Mutations in an antibody Fv modelled against a bacterial replication protein

The starting design was an antibody Fv that sat on a loop-rich surface of a bacterial replication protein, held mainly by CDR-H2, CDR-H3 and CDR-L3. Every structure and binding effect described here was predicted by computation, not measured. Residues are numbered sequentially along each chain, not by an antibody scheme.

Target sequence: MSSYEYQSVMNNTKWQEIRNAMNDCSINTIWRIQNFKTKYISNWDGDWFYHFKGNYKSIEWLEIKIENLEEKDQLINILRTINVPGEAKGDVIKVYGYVQNSNSVNYL

Starting design: VH: QVQLVQSGAEVKKPGASVKVSCKAFGYTFTKYYIHWVRQAPGQGLEWVGWIKVTFDVANYAQKFQGRVTMTRDTSISTAYMELSRLRSDDTAVYYCARTKNKLSPLDIWGQGTMVTVSS VL: DIQMTQSPSSVSASVGDRVTIACRASESVKKHLNWYQQRPGKAPQLLIYAASKLQSGVPSRFSGSGSGTDFTLTINSLQPEDFATYYCQQSLFSPWTFGGGTKLEIK

Predicted complex (target, then binder):
């Protein structure tokens, strides 16, 4: 078994919950994704409802960038209610769609 | 006082581009979104898009995708909307307006910029 | 896109009358519904936000109500300066959409 094999750690329901929660909150954010197969990284996007829908199996990771660090804990709490694998560094929160099989899965 | 002041009226031929400016006064420009809304003569209001000023990230209504660009210059507190490949049905008053966040209303509007597209 | 339907498209009323304008969203917009007044030749101005909250400086004769899909703007004791077109607008879903407007004429 290759230590570089990946496992899916999200499902469509959790991605849709992120979409709805982020669309319904007042925290100023932008997002981008990496495609799992192509490794292409999207441009930053400000539209959760119209642009962050469908094709969720292709997401290797989602990055959410916040304007104000003072709102970071509020955003993490929103994501915790959805129970998503990820990490936060500075003004960016990363949510994993796939992780390497050899890695432990950390949750926010 | 809080206000948005737009550039003057424009007359353009089909196929040309127009760039409208919107200068902000009396508030912290980077803490607000700037939206663009147009109104054809005798018609209702149509949302064109927004720019999240602090991030320099814009989103457009699908109808305008590929023809509109929204930008800003924070050093002079000014937002811009550029619309290309103009047609006669782009004739409208173009308004800028601000929101505090995604869920808030358009609380301050510019005076509008008439853009006329005619042969 | 969320369709916003206003009714009536126009109304004629006398000073002192009570006028009610309806707005219906094609899907629930919760309370994220705003009302604007546009006088002829002028930019729109915010009247009501979050369905029912009165913007600072707006006379108390204006009120808003509703949630979900059905919303109402009410003008009590109509004044001559209320001659304008009124627009509802939802701010929950991109693209933001406006109702078709209601033109209010004072007799």
């Amino acid at each position: 078994m290759s230590s570089y094999e990946y496992q899916s750690v999200m499902n469509n329901t959790k991605w849709q919950e992120i979409r709805n929660a982020m669309n319904d909150c007042s925290i100023n954010t932008i997002w981008r994704i990496q495609n799992f197969k192509t490794k292409y990284i999207s441009n930053w996007d400000g539209d959760w409802f119209y642009h962050f829908k469908g094709n969720y199996k292709s997401i290797e990771w989602l990055e959410i960038k916040i304007e104000n660090l003072e709102e970071k804990d509020q955003l993490i709490n929103i994501l915790r209610t959805i129970n998503v694998p990820g990490e936060a560094k500075g003004d960016v929160i990363k949510v994993y769609g796939y992780v390497q099989n050899s890695n432990s899965v950390n949750y926010l | 006082q809080v206000q948005l002041v737009q550039s003057g009226a424009e007359v353009k031929k089909p196929g040309a581009s127009v760039k409208v400016s919107c200068k902000a006064f009396g508030y912290t420009f980077t803490k607000y979104y700037i939206h663009w809304v147009r109104q054809a003569p005798g018609q209702g209001l149509e949302w064109v898009g927004w720019i999240k000023v602090t991030f320099d990230v814009a989103n457009y209504a699908q109808k305008f995708q590929g023809r509109v660009t929204m930008t800003r210059d924070t050093s002079i507190s000014t937002a811009y909307m550029e619309l290309s490949r103009l047609r006669s049905d782009d004739t409208a008053v173009y308004y800028c307006a601000r929101t505090k966040n995604k869920l808030s209303p358009l609380d301050i509007w510019g005076q509008g910029t008439m853009v006329t597209v005619s042969s | 896109d969320i369709q916003m339907t206003q009714s009536p498209s126009s109304v004629s009323a006398s000073v002192g009358d009570r006028v009610t304008i309806a707005c219906r969203a094609s899907e629930s917009v919760k309370k994220h519904l705003n009302w604007y007044q546009q006088r002829p030749g002028k930019a729109p101005q915010l009247l009501i936000y979050a369905a029912s909250k009165l913007q600072s400086g707006v006379p108390s004769r204006f009120s808003g109500s509703g949630s979900g899909t059905d919303f109402t703007l009410t003008i009590n004791s109509l004044q001559p300066e209320d001659f304008a077109t009124y627009y509802c607008q939802q701010s929950l879903f991109s693209p933001w959409t406006f109702g078709g407007g209601t033109k209010l004429e004072i007799k």

Heavy-chain Phe55 lay against target residues 28–30 and 65–67, while heavy-chain Val57 and Asn59 met the target loop running from Trp44 to His51. CDR-H3 and light-chain Lys30 and Leu92 covered target residues 23–26. This design served as the first lead.

Mutant 1. The heavy-chain V57T variant showed far poorer predicted binding than the starting design. Val57 had rested against target Ile30, Trp44 and Asp45, and with threonine the Fv could not be placed reliably. The two side chains are similar in size, which suggested that a hydroxyl was unwelcome at this partly nonpolar site.

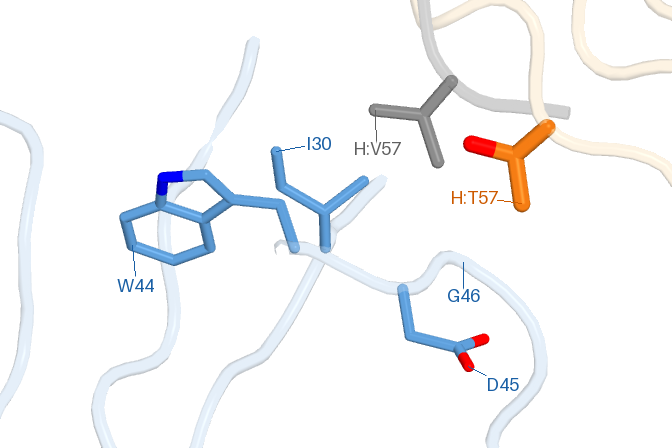
Heavy-chain V57T, with the old side chain in gray, the new one in orange, and target Ile30, Trp44, Asp45 and Gly46 in blue. Each close-up shows one of several predicted models, with close polar atoms joined by dashes; the discussion ignores those that don't recur across predictions.

Mutant 2. When heavy-chain L103W was introduced, the computed verdict for binding was severe impairment. Leu103 had contacted target Cys25 and Ser26. No dependable arrangement emerged for the mutant, possibly because the indole was too bulky for this loop.

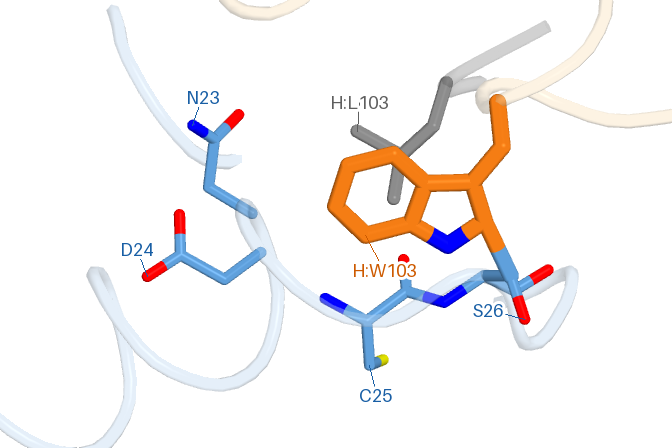
Heavy-chain L103W beside target Asn23, Asp24, Cys25 and Ser26.

Mutant 3. Per the model, heavy-chain F55I/K102N probably impaired recognition of the target greatly. The pair replaced both the broadly packed ring of Phe55 and a lysine that hydrogen-bonded to target Asn23. The resulting complex was uncertain, and the two effects could not be separated.

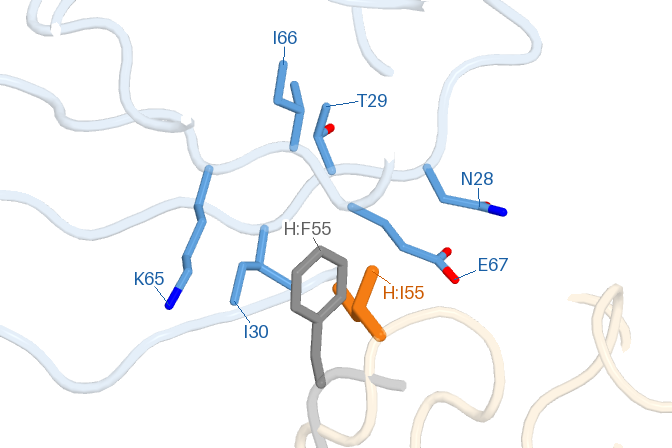
Heavy-chain F55I with target residues Asn28 to Ile30 and Lys65 to Glu67.

Mutant 4. With heavy-chain T54Y, predicted binding to the target went up. Threonine and tyrosine both packed against target Glu67, so no new partner explained the gain, although the ring may have covered the glutamate's aliphatic stem more fully. This mutant became the current lead.

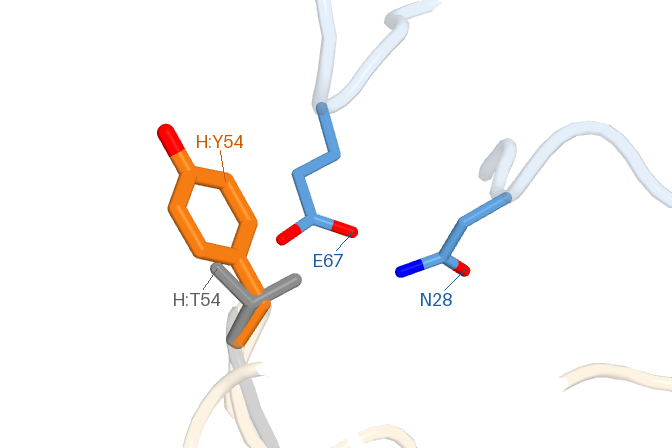
Heavy-chain T54Y near target Asn28 and Glu67.

Mutant 5. Heavy-chain F55Y, set against the current lead, was predicted to bind far more weakly. Phe55 had touched target Asn28, Thr29, Ile30, Lys65, Ile66 and Glu67, whereas tyrosine gave no convincing binding mode. The site presumably lacked either room or a hydrogen-bond partner for the added hydroxyl.

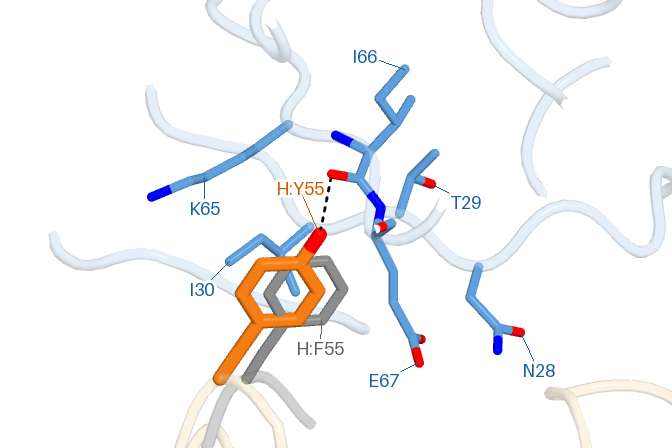
Heavy-chain F55Y among target Asn28, Thr29, Ile30, Lys65, Ile66 and Glu67.

Mutant 6. The heavy-chain Y54D/light-chain L92R variant showed much poorer modelled binding than the current lead. Arg92 kept the leucine's backbone hydrogen bond to target Asn23 and added a salt bridge to target Asp24, but Asp54 put a negative charge beside target Glu67. Heavy-chain Lys52 left the backbone of target Thr29 and Gly46 and paired with that glutamate. Charge repulsion was a plausible cause of the loss, though the mutations were not tested apart.

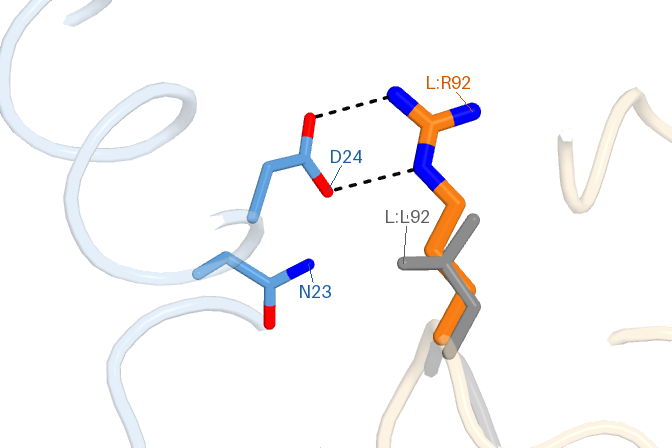
Light-chain L92R beside target Asn23 and Asp24.

Mutant 7. Once heavy-chain L103F was introduced into the current lead, the prediction was a large impairment of binding. The ring retained the leucine's contacts with target Cys25 and Ser26 and also reached Asp24, while heavy-chain Asn101 lost touch with target Ser26. As with tryptophan, a larger side chain may have disturbed the fit of CDR-H3.

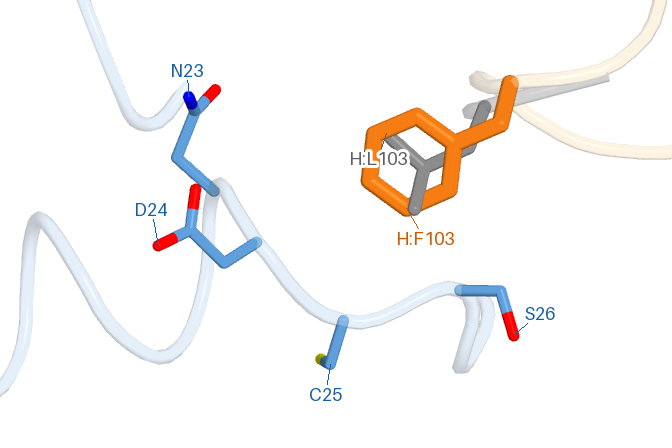
Heavy-chain L103F with target residues Asn23 to Ser26.

Mutant 8. According to the model, heavy-chain N59L/L103H probably left recognition far below that of the current lead. Leu59 still touched target Asp47 but could not reproduce the asparagine's hydrogen bonds to target Asp45 and the Gly46 backbone. Light-chain Ser94 also lost its bond to target Asp47. His103 exchanged packing on target Cys25 and Ser26 for hydrogen bonds to the Asn23 and Asp24 backbone. Either mutation could have been responsible.

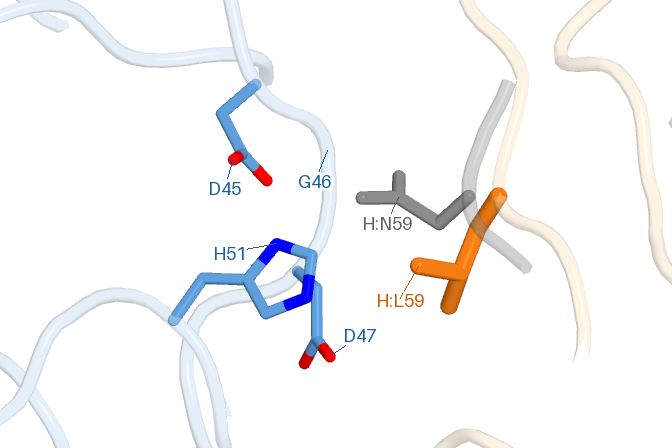
Heavy-chain N59L near target Asp45, Gly46, Asp47 and His51.

Mutant 9. When light-chain K53T/L92R was made in the current lead, computed binding rose. Position 53 had no lasting target contact before or after, whereas Arg92 again kept the backbone bond to target Asn23 and gained a salt bridge to Asp24. That charge pair was a likely contributor, although K53T could not be discounted. The result also pointed to Y54D as the liability in mutant 6. Both light-chain mutations were carried forward.

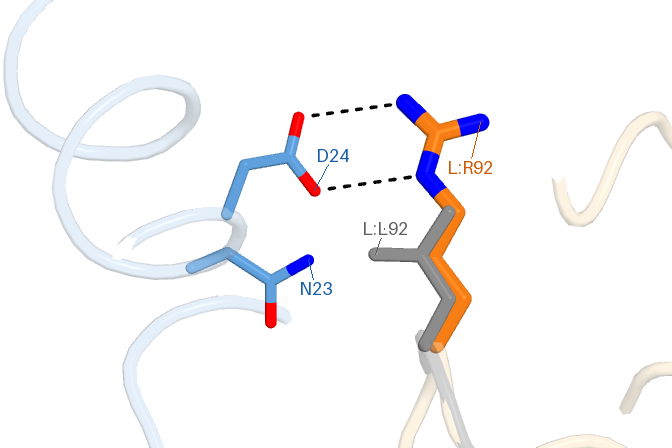
Light-chain L92R shown with target Asn23 and Asp24.

Mutant 10. Heavy-chain N59H was weaker than the current lead in predicted binding. Histidine leaned on target Asp47 and His51 but gave up the asparagine's hydrogen bonds to Asp45 and the backbone of Gly46 and Asp47. The bond from light-chain Ser94 to target Asp47 again disappeared. A small amide appeared to match this loop better than a ring did.

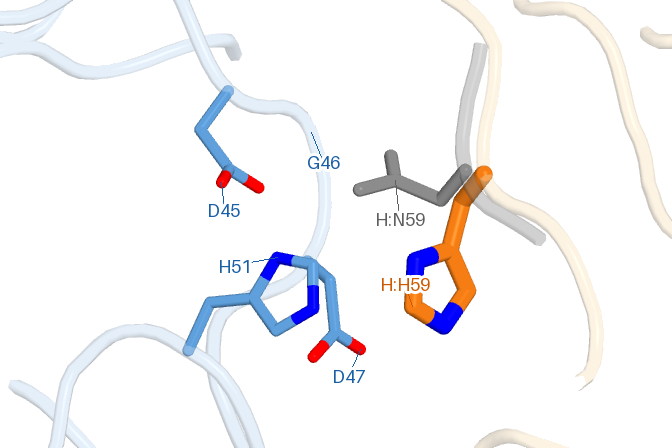
Heavy-chain N59H alongside target Asp45, Gly46, Asp47 and His51.

Mutant 11. The heavy-chain K52N/V53I variant showed better predicted binding. Lys52 had bonded to the backbone of target Thr29 and Gly46, whereas Asn52 hydrogen-bonded to target Glu67. Neither residue at position 53 engaged the target consistently. In CDR-H3, the Lys100 backbone gained a bond to target Asn28, and Lys102 switched from the backbone of target Asn23 to that of Met22 and Cys25. Target Asn28 meanwhile lost its bond to heavy-chain Tyr33 and its contact with heavy-chain Phe55. The gain could not be assigned to one mutation, and both entered the current lead.

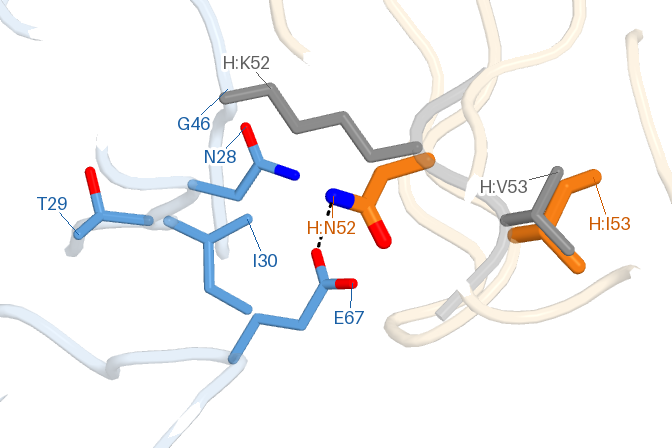
Heavy-chain K52N/V53I with target Asn28, Thr29, Ile30, Gly46 and Glu67.

Mutant 12. With heavy-chain V57K introduced into the current lead, the modelled verdict was a major impairment of binding. Lysine touched target Trp44 and bonded to its backbone, but lost the valine's packing against Ile30 and Asp45. Heavy-chain Asn59 shifted its hydrogen bonds from target Asp45 and Gly46 to Asp47. The new polar contacts seemed a poor substitute for compact packing.

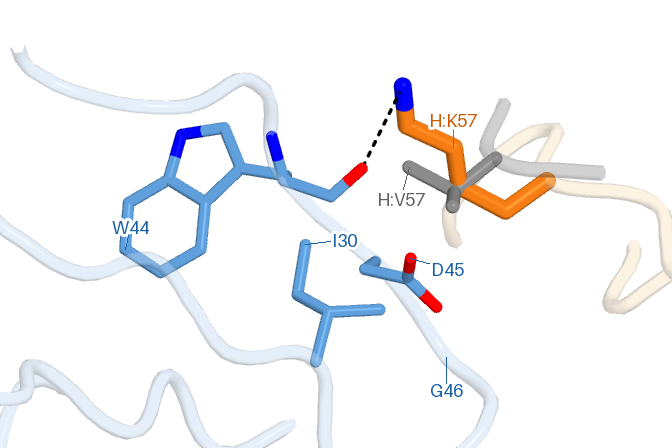
Heavy-chain V57K near target Ile30, Trp44, Asp45 and Gly46.

Mutant 13. Per the model, heavy-chain K102L probably weakened the current lead's recognition of the target sharply. Lys102 had lain against target Asn23 while bonding to the Met22 and Cys25 backbone. A leucine side chain cannot donate such bonds, which may explain why the mutant had no well-defined position on the target.

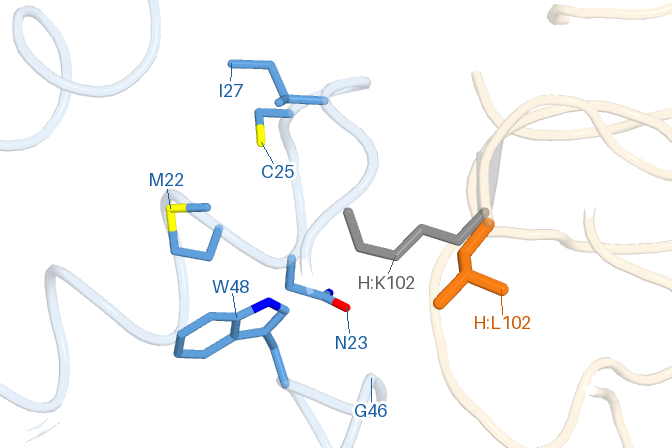
Heavy-chain K102L among target Met22, Asn23, Cys25, Ile27, Gly46 and Trp48.

Mutant 14. When heavy-chain F55M/light-chain F93L was made in the current lead, expected binding fell steeply. Met55 kept most of the phenylalanine's partners but lost target Thr29, and Leu93 still met target Phe49. These modest changes did not readily explain so large a drop, though either aromatic ring may have packed more snugly than its replacement.

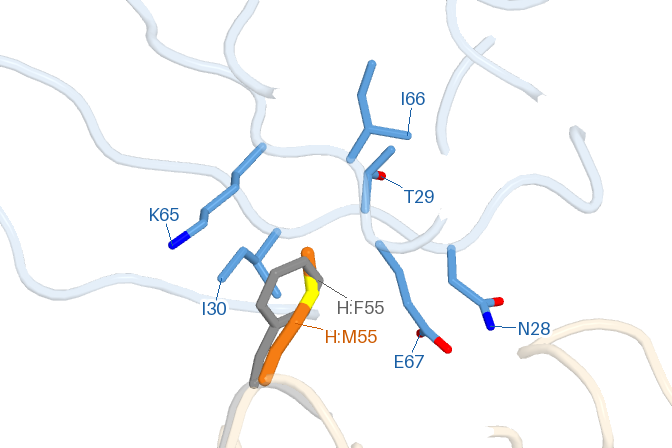
Heavy-chain F55M beside target residues Asn28 to Ile30 and Lys65 to Glu67.

Mutant 15. Heavy-chain Y33R/Y54F, compared with the current lead, was computed to be a far weaker binder. Arg33 replaced the tyrosine's packing on target Asn28 with a hydrogen bond, while Phe54 stayed against target Glu67. Heavy-chain Phe55 lost target Thr29, and heavy-chain Trp50 reached target Gly46. The cost could have come from the arginine, the missing hydroxyl at position 54, or both.

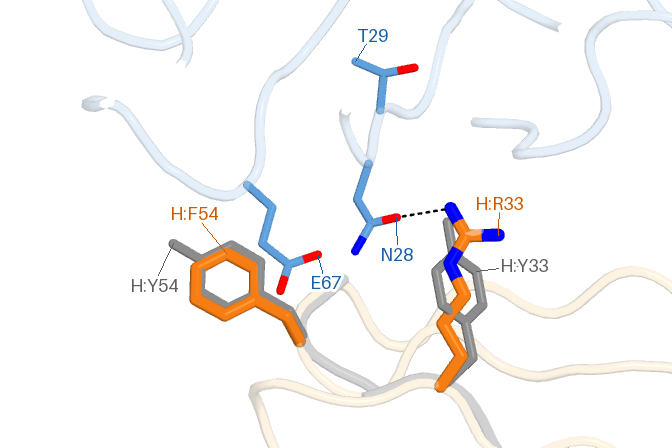
Heavy-chain Y33R/Y54F with target Asn28, Thr29 and Glu67.

Mutant 16. The heavy-chain V57L/N101H variant showed far poorer predicted binding than the current lead. Both positions kept their target partners: Ile30, Trp44 and Asp45 for Leu57, and Ser26 for His101. However, heavy-chain Asn59 moved its hydrogen bonds from target Asp45 and Gly46 to Asp47, as it had with V57K. A longer residue at position 57 may have displaced it, although N101H could also have contributed.

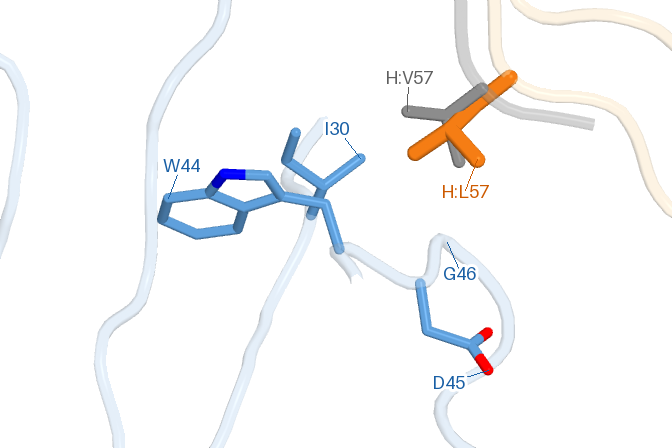
Heavy-chain V57L beside target Ile30, Trp44, Asp45 and Gly46.

The best design overall was mutant 11, carrying heavy-chain K52N/V53I/T54Y and light-chain K53T/L92R. It was predicted to bind far better than the starting design, and its interface was modelled with confidence.

Final design: VH: QVQLVQSGAEVKKPGASVKVSCKAFGYTFTKYYIHWVRQAPGQGLEWVGWINIYFDVANYAQKFQGRVTMTRDTSISTAYMELSRLRSDDTAVYYCARTKNKLSPLDIWGQGTMVTVSS VL: DIQMTQSPSSVSASVGDRVTIACRASESVKKHLNWYQQRPGKAPQLLIYAASTLQSGVPSRFSGSGSGTDFTLTINSLQPEDFATYYCQQSRFSPWTFGGGTKLEIK

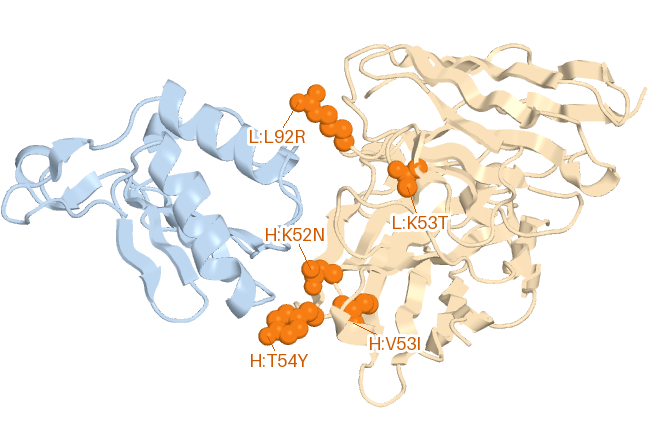
The whole final complex, with the target in pale blue, the binder in pale orange and the side chains that differ from the start as orange spheres.

For this target, the predictions favored a closely fitted CDR-H2. Its core was heavy-chain Phe55 against the target strands bearing Ile30 and Ile66, a small nonpolar Val57 beside target Trp44, and the Asn59 amide bonded to target Asp45 and Gly46. Near target Glu67, they favored neutral heavy-chain residues, with Tyr54 for packing and Asn52, adopted together with Ile53, for hydrogen bonding.

Around target residues 22–26, the preferred design combined heavy-chain Lys102 as a donor to the target backbone, aliphatic heavy-chain Leu103, and positive light-chain Lys30 and Arg92 at target Asp24. It also kept aromatic heavy-chain Tyr33 on target Asn28 and light-chain Phe93 on target Phe49, though these were varied only in double mutants. In the heavy chain, the predictions argued against replacing Phe55, Asn59 or Lys102, against polar or longer side chains at 57, against rings at 103, and probably against a negative charge at 54.